Student: The target is a DDE-type integrase/transposase/recombinase from Paenibacillus, possibly a single domain of it: MDQKFKVNEPNKVWVADITYIRCTERRLYLASIMDLCTREIVGWRLGERMTTELVLGALDDAYAAKKPKRKVLHHSDRGSQYASDEYRKRLKTLR

The starting binder is a nanobody: QVKLEESGGGLVQAGGSLRLSCAASGRTSSLYFVGWFRQTPGKERELVAAIIWTRGSTHYADSVKGRFTISRDNAKSTVYLQMNSLKPEDTAVYYCAAILFGSSEEYWGPGTQVTVSS

The two are predicted to dock like this:
Amino acid sequence: MDQKFKVNEPNKVWVADITYIRCTERRLYLASIMDLCTREIVGWRLGERMTTELVLGALDDAYAAKKPKRKVLHHSDRGSQYASDEYRKRLKTLR
Amino acid sequence: QVKLEESGGGLVQAGGSLRLSCAASGRTSSLYFVGWFRQTPGKERELVAAIIWTRGSTHYADSVKGRFTISRDNAKSTVYLQMNSLKPEDTAVYYCAAILFGSSEEYWGPGTQVTVSS
């Protein structure tokens, strides 16, 4: 079931994603957080491994940049990094 | 689709400077990630510097921090790499690469040679 979020204010809904960048023999992963209202990338992190630390770095980067005063709704695909206990705990801490 | 063309490479003495340009054409309104990579013979292509187009924020490999600066000109859809305090170990073919929003495809330029003599 597809749900379309209608978001009229920045920092209400953030969407997390991982894009990989293929080099010749190694991969780079770009973890990003996008504000659904503004379509800005509000946080990001590059790394050579698709890890929980990568996605936490992007999340922390977004909160450091925007410092939202109210709770942000977070959406991500089904990646195992986003389902980890550590990621869910960090979201709870960040409010 | 995006087409990338690098320019500005050449021969320079150690300690010198060069400015590389990467001109993008095509669907440039969807630029997301643009990066400079370099490769020496027999080695893996490595990331040098990257810019997130819409935010303008940058990333640098440790080996070039403080010496290289990536920047962009939105109007010209062009990314620059200012390379200062060049060392012989910076000698490589430099490639520009881009990813567009909503695509997993990587677009690469043909590369430009940078040679730093001692």
């Amino acid at each position: 079931m597809d749900q379309k979020f209608k978001v009229n204010e920045p920092n209400k809904v953030w969407v997390a994603d991982i894009t990989y960048i293929r080099c010749t023999e190694r991969r780079l992963y770009l973890a990003s957080i996008m504000d659904l209202c503004t379509r800005e990338i509000v946080g990001w992190r590059l790394g050579e491994r698709m890890t929980t630390e990568l996605v936490l770095g992007a999340l922390d980067d977004a909160y450091a940049a925007k410092k939202p005063k109210r709770k942000v709704l977070h959406h991500s695909d089904r990646g195992s990094q986003y389902a980890s206990d550590e990621y869910r705990k960090r979201l709870k801490t960040l409010r | 689709q995006v087409k990338l063309e690098e320019s500005g490479g050449g021969l320079v003495q150690a300690g010198g400077s060069l400015r590389l340009s990467c001109a993008a054409s095509g669907r440039t309104s969807s630029l997301y990630f643009v990066g400079w990579f370099r490769q020496t013979p027999g080695k893996e292509r490595e990331l040098v510097a990257a810019i997130i187009w819409t935010r303008g924020s940058t990333h640098y490999a440790d080996s070039v921090k403080g010496r290289f600066t990536i920047s962009r000109d939105n109007a010209k859809s062009t990314v620059y790499l200012q390379m200062n305090s060049l060392k012989p170990e910076d000698t490589a073919v430099y490639y520009c690469a881009a990813i567009l929003f909503g695509s997993s495809e990587e677009y690469w330029g043909p590369g430009t040679q940078v040679t730093v003599s001692s």

How does it sit, numbering each chain sequentially?

Tutor: All structures and binding outcomes here are computer predictions, not measurements. In the binder's CDR1, Y32 and F33 cover a hydrophobic patch formed by target I21, L30, I41 and L46. In CDR2, I52, S57 and H59 gather around target W44, while R55 reaches target D61. CDR3 meets the target strand carrying I21 and R22, and framework F37, E44, R45 and L47 lie against the target's C23 to L28 stretch.

Student: What does T58I/I99G do?

Tutor: Binder T58 only grazes target W44, while I99 rests on target I21. This mutant is far less likely to bind, by the model, and has no reliable pose. Glycine may remove packing and loosen CDR3, though either replacement could be responsible. The starting design remains the running best.

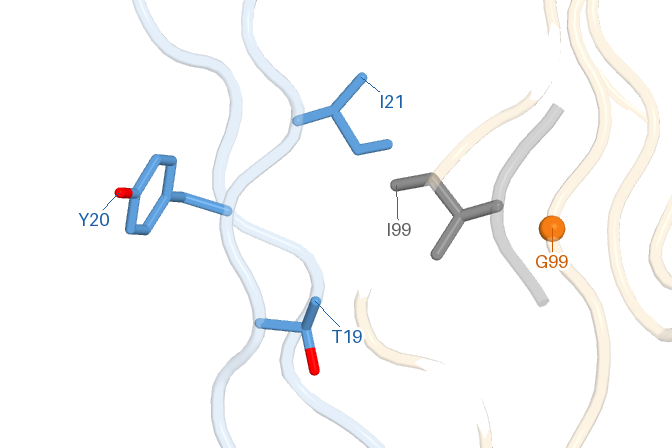
I99G is shown by target T19, Y20 and I21, with the old side chain gray, the new residue orange and the target's residues blue. In every panel, a dashed line is a polar contact in that particular model; some don't hold up in repeat predictions, and the text doesn't count them.

Student: And Y32M/E106Q?

Tutor: Binder Y32 touches target L30 and I41 and hydrogen-bonds to target S32. E106 lies against target I21 and R22, bonding to the R22 backbone. The pair ranks higher and becomes the running best. M32 keeps only the I41 contact, while Q106 keeps all of glutamate's. A neutral amide may be cheaper to bury beside I21, but the two effects cannot be separated.

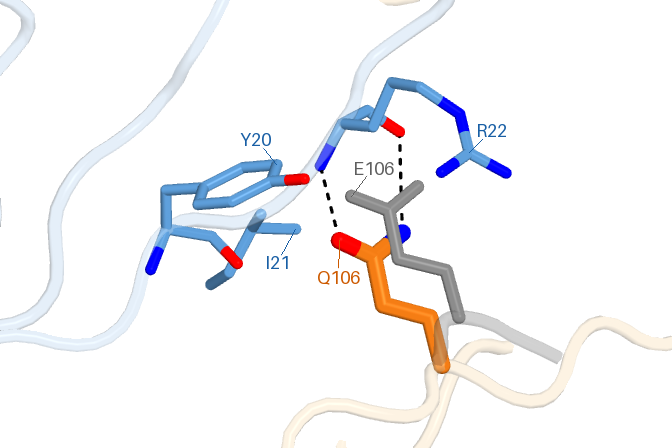
E106Q is shown with target Y20, I21 and R22.

Student: How about R55K/F101W?

Tutor: Binder R55 hydrogen-bonds to the target's V42 backbone and forms a salt bridge with D61; F101 contacts target M34 and I41. The predicted effect is negative. K55 loses both polar links and merely brushes the surface, while W101 trades I41 for target R39. The unreplaced bonds or the bulkier ring could be the cost.

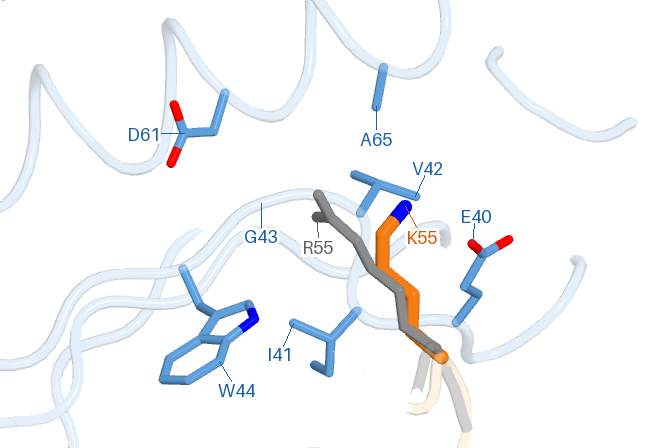
R55K is shown with target E40 to W44, D61 and A65.

Student: What happens with F33K/S57A?

Tutor: Binder F33 nestles among target I21, L30 and L46, and S57 both touches and hydrogen-bonds to target W44. The mutant is predicted to destabilize the complex greatly, leaving no dependable placement. A charge in a greasy patch and a missing hydroxyl are both plausible causes.

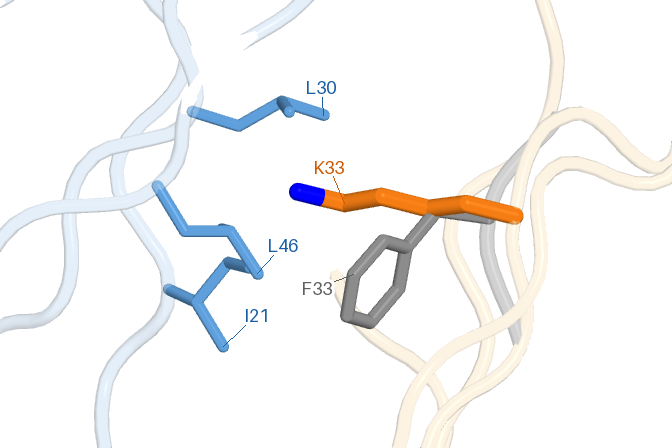
F33K is laid onto the earlier design's pose, among target I21, L30 and L46.

Student: And F33N/F101G?

Tutor: Binder F33 covers that same patch, and F101 covers target M34 and I41. This ranks far lower, and its pose is too uncertain to read. Removing two aromatic rings probably strips away much of the hydrophobic packing, though each one's share is unknown.

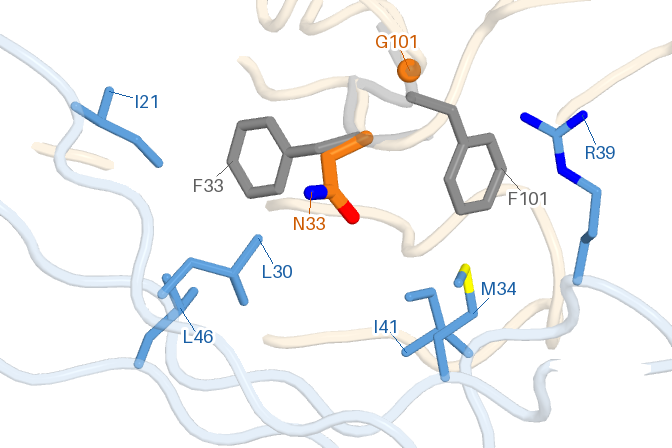
F33N/F101G is laid onto the earlier design's pose, with target I21, L30, M34, R39, I41 and L46.

Student: What about I52M/I99K?

Tutor: Binder I52 touches target I41 and W44, and I99 now touches target T19 and I21. The pair is predicted to stabilize the complex, so both replacements join the running best. M52 additionally reaches target L30, and K99 stays on I21 while hydrogen-bonding to the target's Y20 backbone. Either long, flexible chain may supply the gain, which comes despite binder E44 losing its salt bridge to target R26.

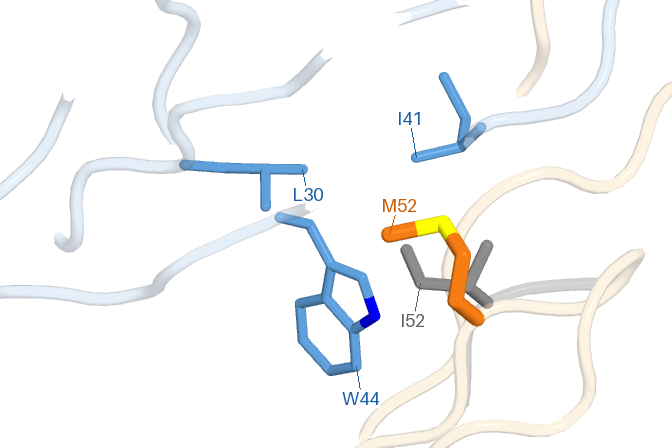
I52M is shown with target L30, I41 and W44.

Student: What does S57G do alone?

Tutor: Binder S57 sits against target W44 and hydrogen-bonds to it. The predicted effect is strongly negative. Glycine scarcely reaches W44, and binder M32 and K99 lose their packing on target I41 and I21, although the E44 salt bridge returns. Serine seems to steady the wider interface as well as holding W44.

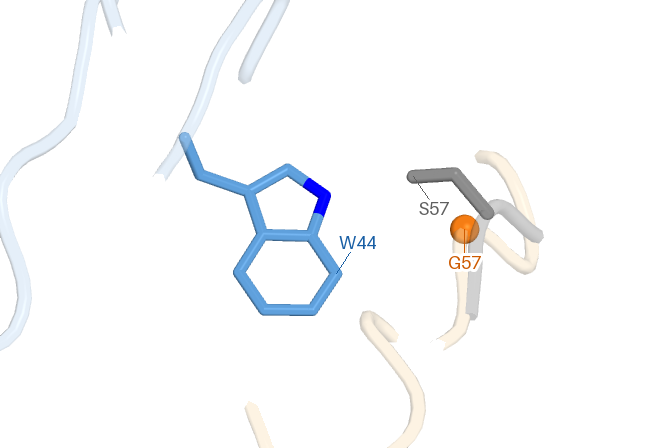
S57G is shown beside target W44.

Student: And K99I/Q106L?

Tutor: Both binder residues touch target I21, with K99 bonding to the Y20 backbone and Q106 to the R22 backbone. By the model, binding is much less likely. Both new side chains still touch I21, but the hydrogen bonds vanish and binder F33 slips off I21. This strand appears to need polar partners for its backbone.

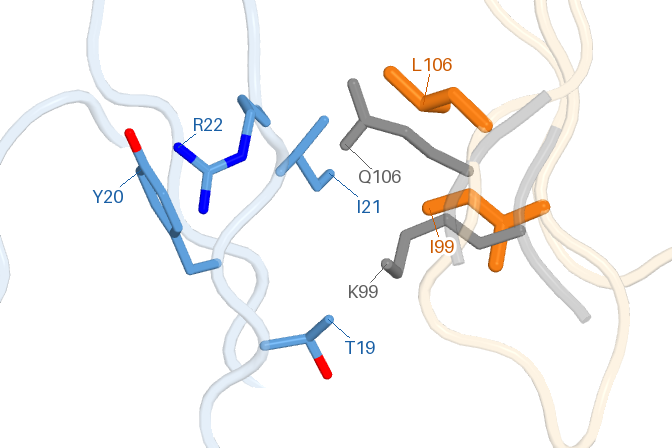
K99I/Q106L is shown along target T19 to R22.

Student: How does F101M fare?

Tutor: In the running best, binder F101 leans on target I41. The mutant is more likely to bind, by the model, and is carried forward. M101 keeps that contact, and binder W108 now meets target I21. A flexible side chain may let CDR3 and its neighbors settle more closely than a rigid ring does.

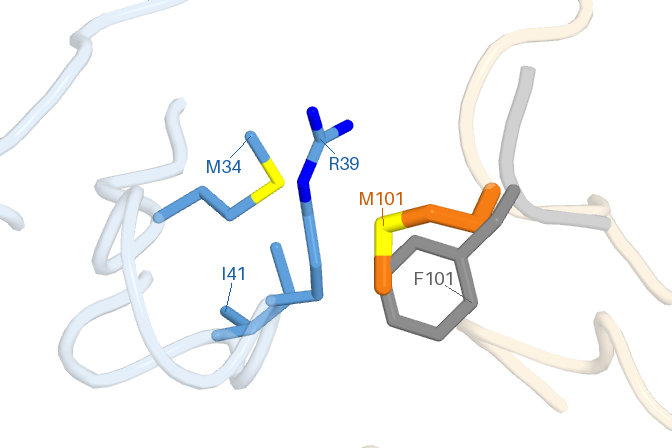
F101M is shown with target M34, R39 and I41.

Student: What about T54S/R55N?

Tutor: Binder T54 touches target E40 and bonds to the I41 backbone; R55 engages target V42, D61 and A65. The ranking is essentially unchanged, so the running best stays. S54 behaves like threonine, and N55 hydrogen-bonds to E40 and the I41 backbone. Those bonds may offset the loss of arginine's links and of binder S57's packing on target W44.

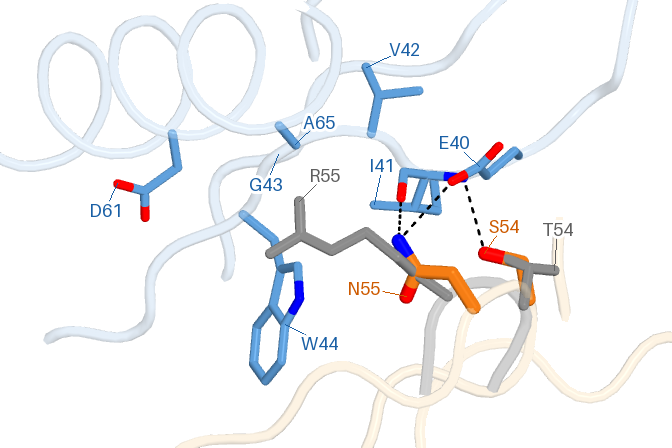
T54S/R55N is shown with target E40 to W44, D61 and A65.

Student: And M32L/S104N?

Tutor: Binder M32 rests on target I41, while S104 has no lasting target contact. This one ranks lower. N104 stays free and L32 adds target L30, but binder F33 loses L30, T54 loses target E40, and K99 loses target I21. Branched leucine may crowd its neighbors, though this pair alone cannot establish that.

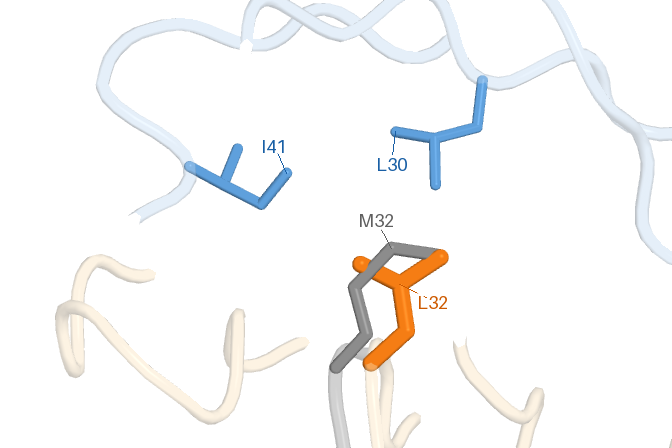
M32L is shown with target L30 and I41.

Student: What does S104N do by itself?

Tutor: Binder S104 has no steady partner on the target, and the predicted effect of replacing it is neutral. Asparagine finds no partner either and is not kept. That points to M32L as the cause of the previous drop.

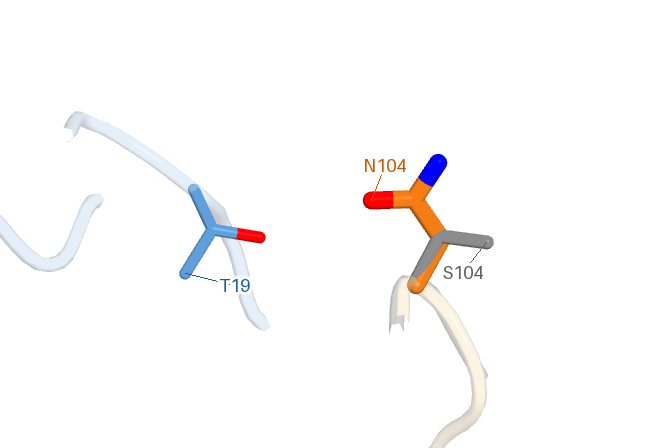
S104N is shown with target T19.

Student: How about M52L/T58V?

Tutor: Binder M52 spans target L30, I41 and W44, while T58 skims W44. The mutant is predicted to destabilize the complex. V58 remains marginal, but L52 no longer reaches L30. Binder T54 also loses its hold on target E40 and I41, and W108 leaves target I21, although a few contacts form elsewhere. Leucine's shorter reach is a reasonable explanation, but T58V may contribute.

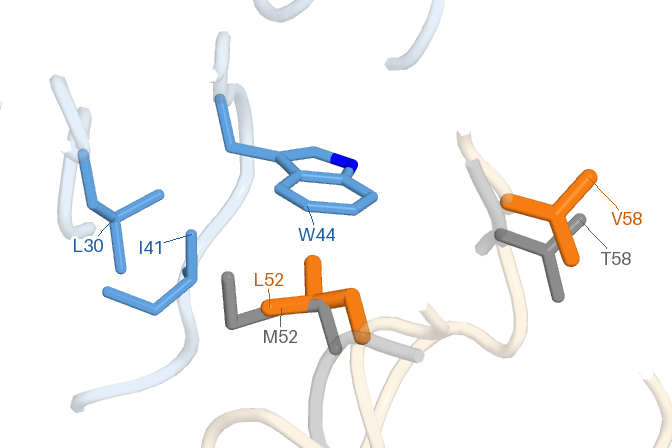
M52L/T58V is shown with target L30, I41 and W44.

Student: And T54S/S104N?

Tutor: Binder T54 contacts target E40 and the I41 backbone, while S104 is unengaged. The mutant ranks about level with the running best, which stays. S54 preserves both contacts, and N104 just brushes target T19. Threonine's methyl group looks dispensable.

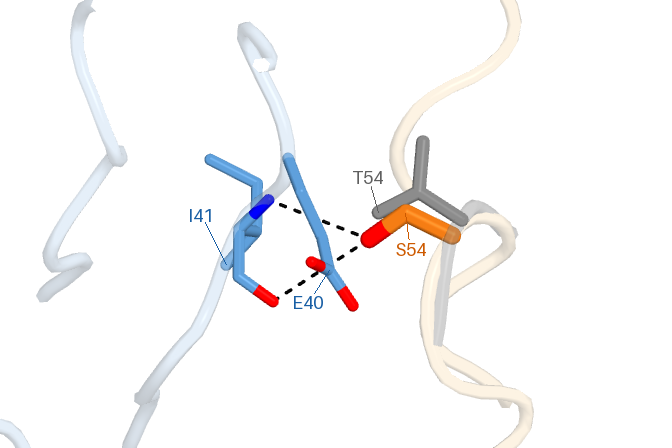
T54S is shown with target E40 and I41.

Student: What happens with T54S/S57Y?

Tutor: Binder T54 has those same contacts, and S57 is hydrogen-bonded against target W44. The predicted effect is large and negative. Y57 touches W44 without the bond, S54 nearly loses contact, and binder E44 lets go of target C23 and T24, though R55 gains a salt bridge to target E40. Since T54S is tolerated in other mutants, tyrosine's bulk is the likelier cause.

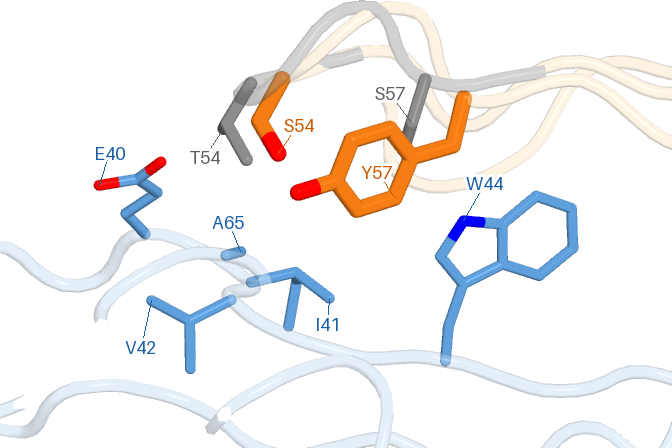
T54S/S57Y is shown with target E40, I41, V42, W44 and A65.

Student: And Q106K?

Tutor: Binder Q106 lies on target I21 and R22 and bonds to the R22 backbone. The mutant ranks far lower. K106 keeps I21 but leaves R22 for the target's Y20 backbone, and binder E44 loses target C23 and T24, ending up near the like-charged target E25. Glutamine can both accept and donate hydrogen bonds, whereas lysine's side chain only donates, which may shift how the binder sits.

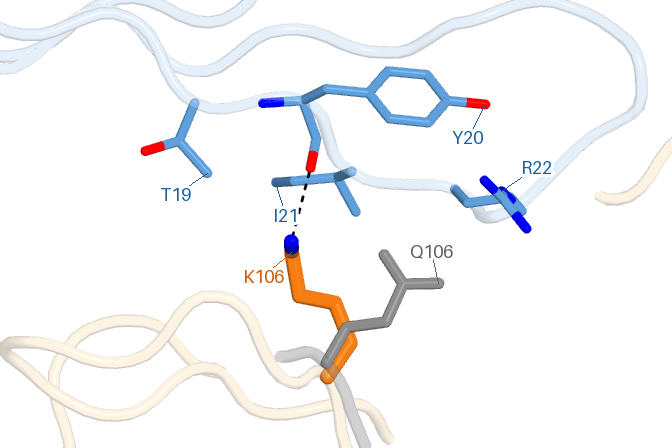
Q106K is shown along target T19 to R22.

Student: Which design is best overall?

Tutor: The one carrying Y32M/I52M/I99K/F101M/E106Q. It ranks far higher than the start, and its predicted interface is moderately confident. Its sequence is: QVKLEESGGGLVQAGGSLRLSCAASGRTSSLMFVGWFRQTPGKERELVAAIMWTRGSTHYADSVKGRFTISRDNAKSTVYLQMNSLKPEDTAVYYCAAKLMGSSEQYWGPGTQVTVSS

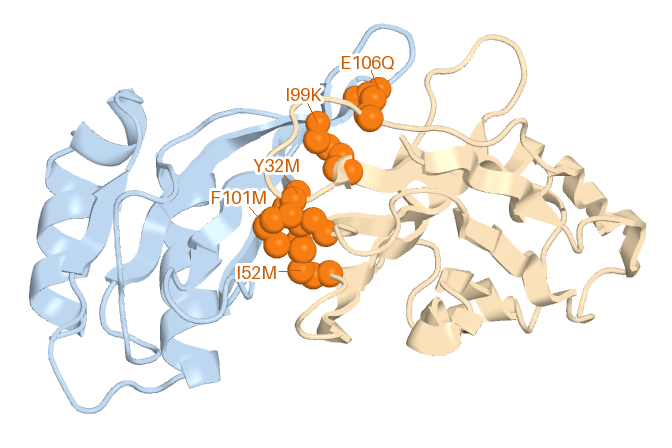
The whole final complex is shown with the target pale blue, the binder pale orange and side chains that differ from the start as orange spheres.

Student: So what does this target want from a binder?

Tutor: The predictions favor hydrophobic cover over target I21, L30, I41, W44 and L46, supplied by binder F33 and flexible methionines at 32, 52 and 101. Of the replacements kept, only F101M has its benefit shown alone. Framework F37 and L47 cover target L28, while E44 holds the adjoining loop.

Around that core, they favor well-placed hydrogen bonds: a small serine at binder 57 for target W44, lysine at 99 and glutamine at 106 for the target's Y20 and R22 backbone, and a hydroxyl at 54 for its I41 backbone. Binder 55 can be arginine or, alongside S54, asparagine, and 104 takes serine or asparagine equally well.

They disfavor glycine or tyrosine at binder 57, lysine at 106 and leucine at 32. On the weaker evidence of paired replacements, they also argue against polar residues at 33, leucine at 52 or 106, and glycine at 99 or 101.